The target is cingulin from Lactococcus chungangensis.

Target sequence: MVNRDKSADERFQYNVKIQHHEQQMDEFSHDFCRYLEQLSRTRDTLRRNFESEMSLREESRDRNAKYDSALEETQYHFRQRLRLFDEQLETGEHLRHKAMHQLDDEREQLLKERNSLPWE

Starting binder sequence: EDEDEDEDEDEDDSELEDLLKKLEENKPELEEEEEDPDEGDFSSQLINIQKYLKRLLKSPKLSKKIKKLILTFLKNNAKVLYEIAP

The two are predicted to dock like this:
């Protein structure tokens, strides 16, 4: 029966392609989200470690007021590191959205092609 | 309108590939199934970042434009990881 209906074979091939494409979309989205989550957790850890260090320096500073310039330099370097994480997170979310949009457009095209097959 | 693709610069792809390969070679490991660690361990978080980076490199086939953006993004990630190394 299947051998006599060419539209049934083509429809099956599209369904296989669509299923494979959806699986790749899910895997890509999952890996990208996990990457961004881990990057964000690392950023938060960096911030917490810095805040703990600054608290310890504040206690020492009560006896050494001349450490103000060293403190400012440390804060500047810390902010630069945080900025790198923030920029990567922002760029990553934008890129994830664009890549998923393209993958979804390809999925929609496959559906459109499948749905345009004659029924008979 | 989509015909105005990015200029093809194969050199950037080569440099990015070399950088990522260097990161992977310096880390001979067994990426076993490490579940989501919720601890604040800095080293474990960096290992997980590299793990997901490697899986992103195996991403589905995307257009040349999007693939180039991903490669540029991964090149910037190497810079981020370098800045937090001791």
């Amino acid at each position: 029966m299947v051998n006599r209906d060419k539209s049934a074979d083509e429809r099956f091939q599209y369904n296989v392609k669509i299923q494979h494409h959806e699986q790749q979309m899910d895997e890509f989205s999952h890996d990208f989200c996990r990457y961004l989550e881990q990057l964000s957790r690392t950023r938060d850890t960096l911030r917490r470690n810095f805040e703990s260090e600054m608290s310890l320096r504040e206690e020492s500073r009560d006896r050494n007021a001349k450490y103000d310039s060293a403190l400012e330099e440390t804060q500047y370097h810390f902010r630069q590191r945080l900025r790198l994480f923030d920029e990567q997170l922002e760029t990553g979310e934008h890129l994830r959205h664009k890549a998923m949009h393209q993958l979804d457009d390809e999925r929609e095209q496959l559906l459109k092609e499948r749905n345009s097959l004659p029924w008979e | 309108e989509d015909e105005d693709e990015d200029e093809d610069e194969d050199e950037d792809d080569s440099e990015l590939e070399d950088l990522l390969k260097k990161l992977e070679e310096n880390k001979p490991e067994l990426e076993e199934e490490e579940e989501d660690p919720d601890e604040g361990d800095f080293s474990s978080q960096l290992i997980n970042i590299q793990k997901y980076l490697k899986r992103l490199l195996k991403s589905p086939k995307l257009s040349k434009k999007i693939k180039k953006l991903i490669l540029t993004f991964l090149k910037n990630n190497a810079k981020v990881l370098y800045e937090i190394a001791p």

All structures and changes in binding described here are computed predictions, not measurements.

The first step makes two edits to the binder, arginine 55 to lysine in helix 2 and phenylalanine 73 to leucine in helix 3. Arg55 only grazes the target's Asp31, while Phe73 lies against target Phe32, Tyr35, Gln88, Thr91, Gly92 and Leu95. The pair is predicted to improve binding, and this design becomes the current lead. Lys55 forms a salt bridge with Asp31, Leu73 keeps Tyr35, Gln88 and Thr91, and the binder shifts, gaining backbone hydrogen bonds to target Gln102. The charge pair may help, or the smaller side chain may let the helices settle, but the two effects cannot be separated here.

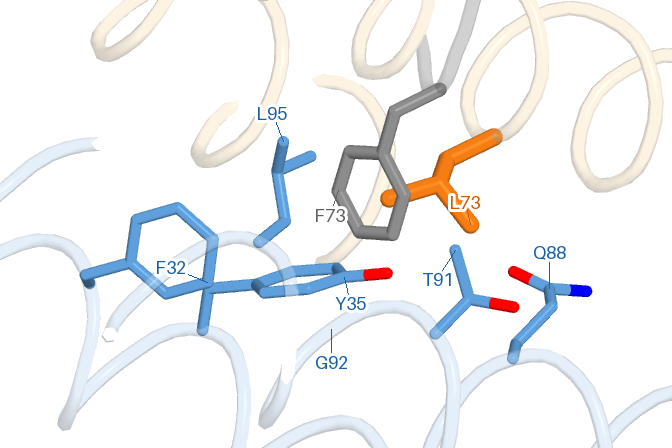
Phenylalanine 73 to leucine, with the old side chain in gray, the new one in orange, and target residues including Phe32, Tyr35, Gln88 and Thr91 in blue. These views use one predicted model apiece and draw its polar contacts as dashes; some don't hold up in repeat predictions, and the text doesn't count them.

The second step changes aspartate 38 to lysine in a binder loop, where the aspartate lightly brushes target Arg41. Predicted affinity is about the same, and the edit is not kept. Lys38 finds no lasting partner, which suggests that this position is too peripheral for a charge reversal to matter.

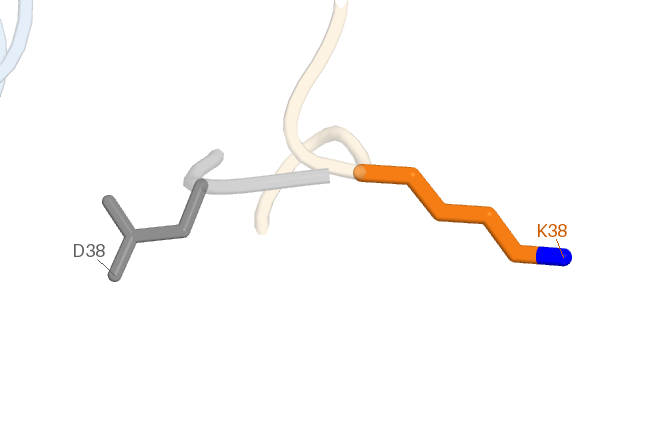
Aspartate 38 to lysine, with the old binder laid onto the new pose and no target residue near enough to draw.

Step three changes glutamate 33 to glutamine, at a loop position with no stable contact to the target. The predicted effect is neutral, so the current lead stands. Gln33 is just as detached. Backbone hydrogen bonds from binder Lys61 and Ser63 to target Gln102 disappear, apparently at little cost.

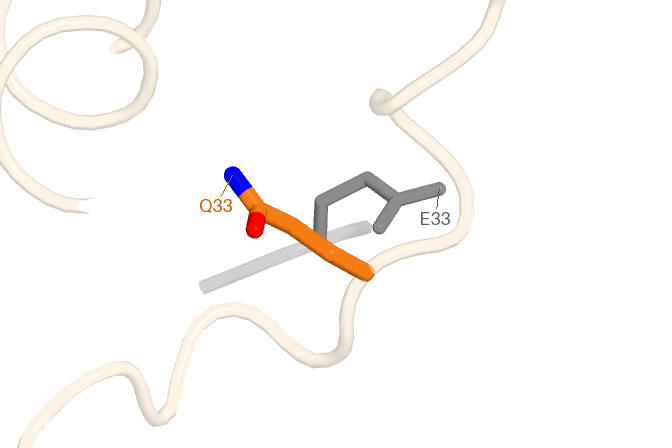
Glutamate 33 to glutamine, with no target residue close enough to show.

In step four the edit is tyrosine 52 to isoleucine, in helix 2, where the ring rests on target Arg34, Tyr35 and Gln38. This design comes out ahead in the prediction and becomes the current lead. Ile52 retains Arg34 and Tyr35 but gives up Gln38, and some packing is lost elsewhere. A compact hydrophobic side chain may fit more easily here, although the contacts alone do not explain the gain.

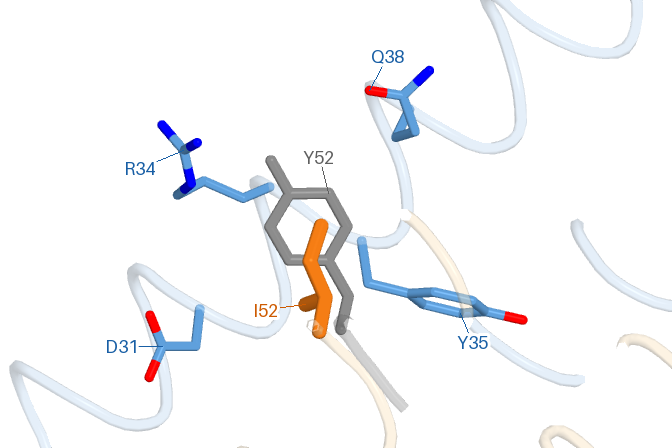
Tyrosine 52 to isoleucine, beside target Asp31, Arg34, Tyr35 and Gln38.

Step five combines isoleucine 49 to serine in helix 2 with isoleucine 70 to tryptophan in helix 3. Ile49 nestles among target Tyr35, Gln38, Leu39 and Thr42, and Ile70 touches target Phe28. Predicted affinity is far lower, and both edits are dropped. Ser49 loses Leu39 and Thr42, while Trp70 reaches target Phe32 as well as Phe28. A small polar serine probably leaves a hydrophobic patch poorly covered, though the bulky tryptophan could also contribute.

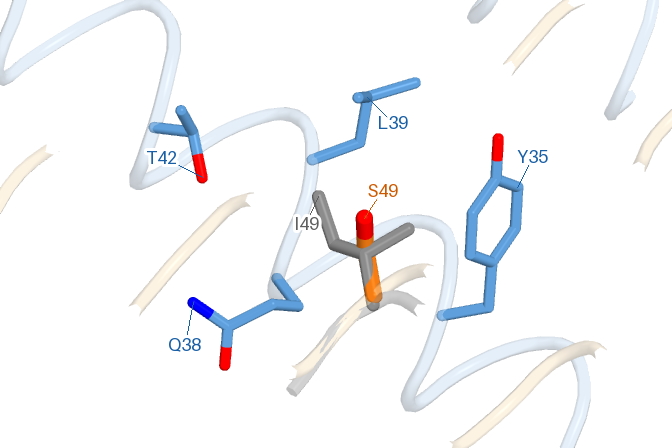
Isoleucine 49 to serine, among target Tyr35, Gln38, Leu39 and Thr42.

Step six changes lysine 55 to methionine and, in the loop after helix 2, leucine 62 to phenylalanine. Lys55 pairs with target Asp31, and Leu62 sits against target Phe28 and Leu103. The variant is predicted to bind much worse and is set aside. Uncharged Met55 cannot form the salt bridge and merely skims target Arg34, while Phe62 keeps Phe28 but loses Leu103. Either loss could account for the decline.

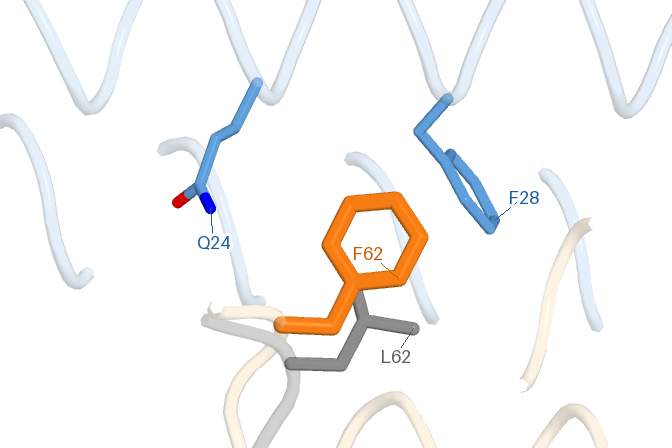
Leucine 62 to phenylalanine near target Gln24 and Phe28, with the old binder laid onto the new pose.

The seventh step pairs isoleucine 49 to serine with lysine 55 to arginine. In the current lead, these helix 2 residues contact the patch around target Leu39 and target Asp31, respectively. The predicted effect is strongly negative, and neither edit is kept. Arg55 preserves the salt bridge, whereas Ser49 touches only target Tyr35. Since both designs containing Ser49 fall far behind, lost packing at this position is the likeliest cause, although serine is never tested alone.

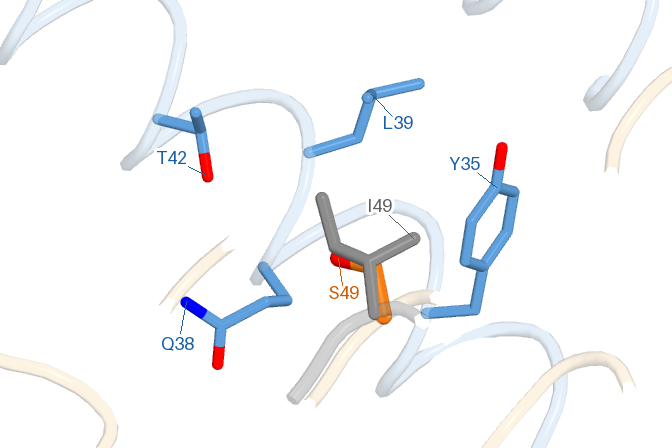
Isoleucine 49 to serine, facing target Tyr35, Gln38, Leu39 and Thr42.

Step eight makes two edits in helix 2, phenylalanine 42 to histidine and isoleucine 52 to glutamine. Phe42 contacts target Thr42, Leu46 and Phe85, and Ile52 contacts target Arg34 and Tyr35. The design comes out far behind in the prediction and is discarded. No reliable bound arrangement emerges, so there are no new contacts to interpret. Making both hydrophobic positions more polar plausibly removes much of the drive to bury this helix face.

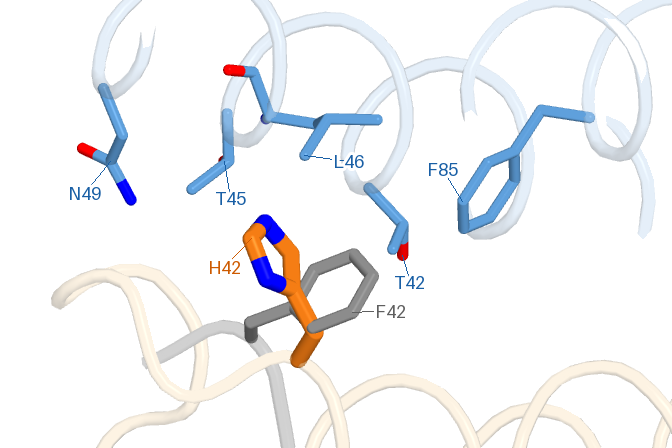
Phenylalanine 42 to histidine, with target Thr42, Thr45, Leu46, Asn49 and Phe85.

Step nine changes asparagine 48 to arginine and isoleucine 49 to valine, neighbors in helix 2. Asn48 hydrogen-bonds to target Gln38, while Ile49 covers target Tyr35, Gln38, Leu39 and Thr42. The prediction is essentially level, leaving the current lead in place. Arg48 maintains the hydrogen bond, Val49 loses only Thr42, and binder Pro37 and Asp38 gain contact with target Arg41. Valine, branched and hydrophobic like isoleucine, seems to preserve the packing that matters, though the new loop contacts could mask a small cost.

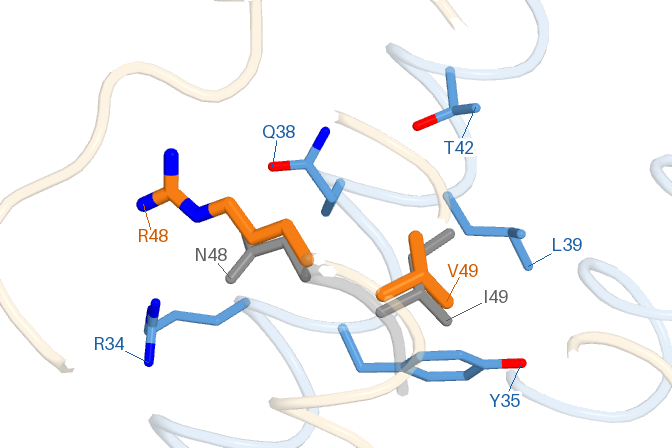
Isoleucine 49 to valine and asparagine 48 to arginine, with target Arg34, Tyr35, Gln38, Leu39 and Thr42.

In step ten the edits are asparagine 48 to isoleucine and leucine 62 to aspartate. Asn48 makes its hydrogen bond to target Gln38, and Leu62 leans from its loop onto target Phe28 and Leu103. Together the edits are predicted to impair binding, and they are not carried forward. Ile48 still touches Gln38 but its side chain cannot hydrogen-bond, and Asp62 has no persistent contact. A carboxylate is probably ill suited to that hydrophobic surface, although the missing hydrogen bond may matter too.

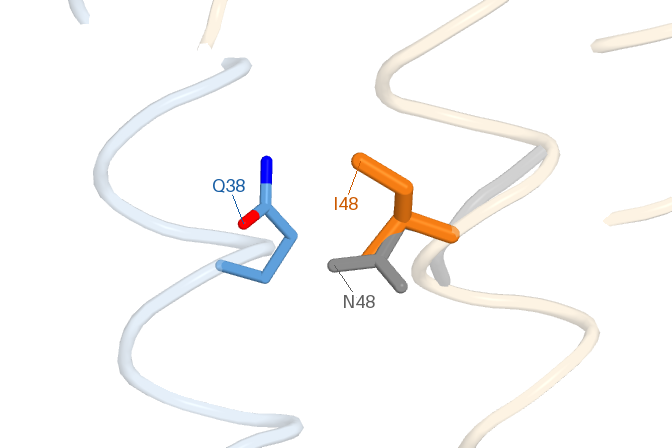
Asparagine 48 to isoleucine, next to target Gln38.

Step eleven changes lysine 65 to threonine and leucine 69 to alanine, both in helix 3. Lys65 lies close to the target's Lys98, and Leu69 rests on target Leu95. Predicted affinity is higher, and both edits enter the current lead. Thr65 makes only glancing contact with Lys98, while Ala69 still reaches Leu95. Relief of repulsion between the positive charges is a likely explanation, but a benefit from the smaller alanine cannot be excluded.

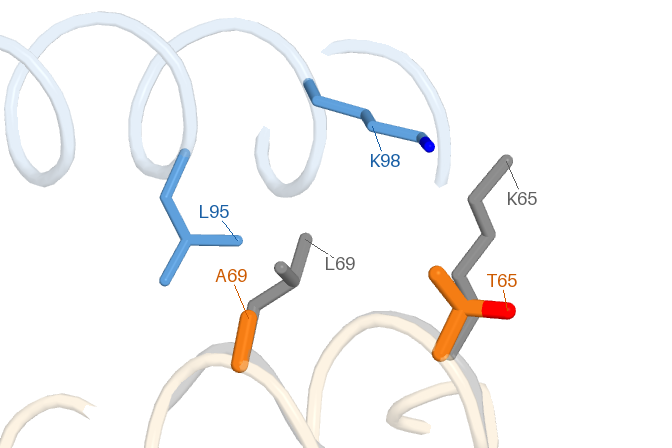
Leucine 69 to alanine and lysine 65 to threonine, opposite target Leu95 and Lys98.

Step twelve combines phenylalanine 42 to isoleucine with leucine 56 to methionine, toward opposite ends of helix 2. Phe42 touches target Thr42, Leu46 and Phe85, and Leu56 touches target Phe28, Asp31 and Phe32. The predicted effect is large and negative, so the current lead is unchanged. Ile42 gains target Thr45 but loses Phe85, while Met56 keeps the same partners as leucine. The loss of contact between aromatic rings may be costly, but this step cannot assign the effect to either edit.

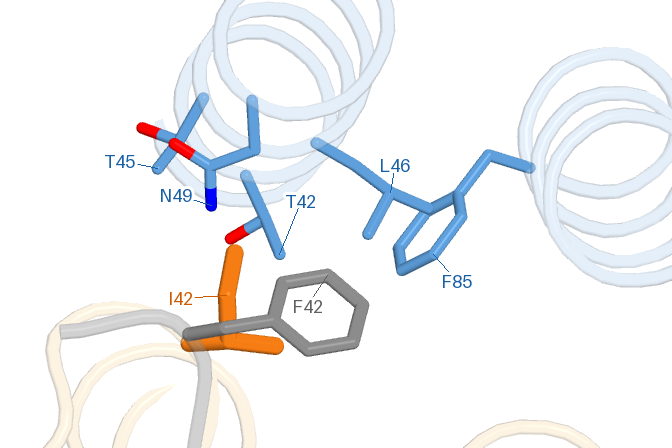
Phenylalanine 42 to isoleucine, beside target Thr42, Thr45, Leu46, Asn49 and Phe85.

Step thirteen changes leucine 56 to methionine alone, at the site against target Phe28, Asp31 and Phe32. The variant is predicted to bind worse and is not kept. Met56 touches the same residues, although binder Ser59 loses contact with Phe28. Flexible methionine may fit less snugly than branched leucine. The decline is smaller than in step twelve, which suggests that replacing Phe42 carries a cost of its own.

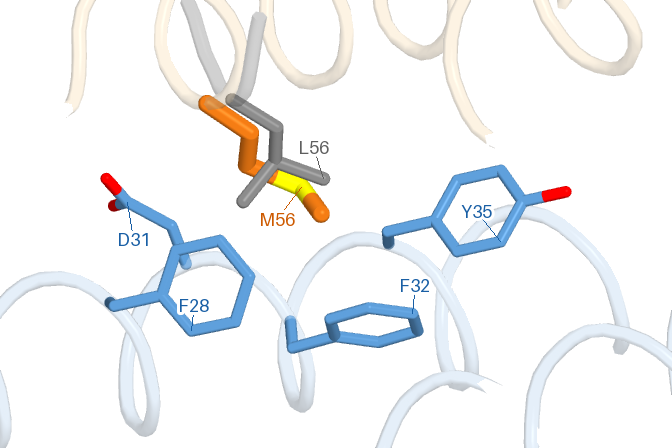
Leucine 56 to methionine, against target Phe28, Asp31, Phe32 and Tyr35.

In step fourteen the edit is serine 59 to asparagine, at a loop position that touches target Phe28. Predicted binding hardly moves, and serine stays. Asn59 trades that contact for hydrogen bonds to the side chain and backbone of target Gln24. Such bonds must compete with water, which may explain why they bring no net gain.

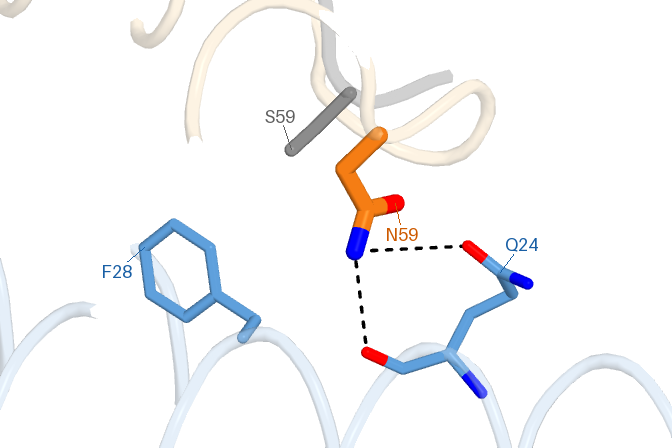
Serine 59 to asparagine, near target Gln24 and Phe28.

Step fifteen changes leucine 73 to phenylalanine, restoring the starting residue in helix 3. In the current lead, Leu73 touches only target Tyr35. The edit is predicted to impair binding severely and is rejected. Phe73 again spreads over target Phe32, Tyr35, Gln88, Thr91, Gly92 and Leu95, but helix 2 loosens. Binder Phe42 leaves target Phe85, binder Leu46 leaves target Thr42, and binder Gln45 loses its hydrogen bond to target Thr45. The ring appears to gain local contacts at the expense of the overall fit, supporting a role for leucine in the first step's gain.

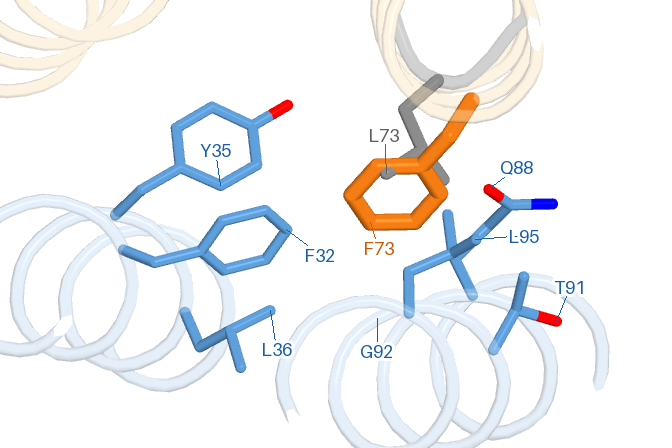
Leucine 73 to phenylalanine, among target residues including Phe32, Tyr35, Gln88 and Leu95.

Step sixteen changes isoleucine 49 to arginine, where helix 2 meets target Tyr35, Gln38, Leu39 and Thr42. In the prediction this design comes out far behind, and isoleucine is retained. Arg49 keeps those partners and adds a hydrogen bond to Thr42, but binder Gln45 loses its bond to target Thr45, and binder Leu46 parts from target Thr42. Burying a long, charged side chain probably costs more than the new bond returns.

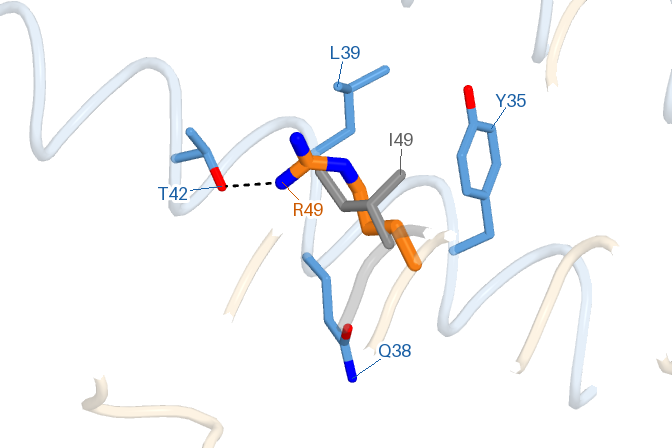
Isoleucine 49 to arginine, with target Tyr35, Gln38, Leu39 and Thr42.

The best design overall is the lead from step eleven, which is predicted to bind far better than the start. It carries tyrosine 52 to isoleucine, arginine 55 to lysine, lysine 65 to threonine, leucine 69 to alanine and phenylalanine 73 to leucine.

Final binder sequence: EDEDEDEDEDEDDSELEDLLKKLEENKPELEEEEEDPDEGDFSSQLINIQKILKKLLKSPKLSKTIKKAILTLLKNNAKVLYEIAP

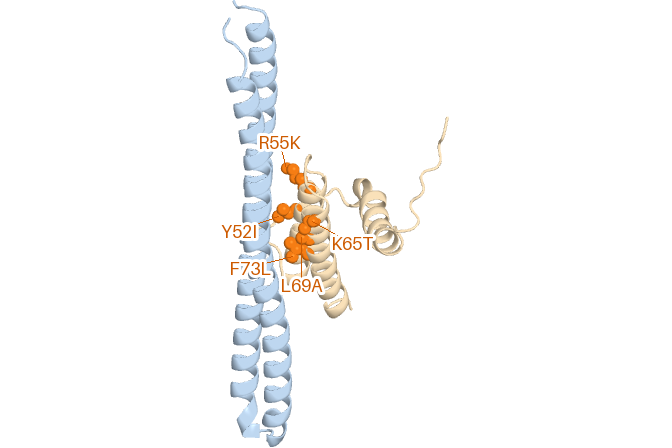
The final complex, with the target in pale blue, the binder in pale orange, and side chains that differ from the start as orange spheres.

Against this target, the predictions favor a hydrophobic face on binder helix 2. It has an aromatic Phe42 reaching target Leu46 and Phe85, compact branched residues at 49 and 52 around target Tyr35, and Leu56 against target Phe28 and Phe32. Polar contacts border this face, with binder Lys55 pairing with target Glu27 and Asp31, and binder Gln45 and Asn48 hydrogen-bonding to target Thr45 and Gln38. Beyond that helix, the favored binder has Leu62 on target Phe28, a neutral residue at 65 near target Lys98, and leucine at 73 beside target Tyr35, while alanine suffices at 69.

The predictions most directly disfavor arginine at binder position 49, methionine at 56 and phenylalanine at 73. Combined edits also caution against polar replacements at 42, 49, 52 and 62. Edits to outlying loops make little difference, and extra contacts bring no predicted benefit when they unseat the rest of the interface.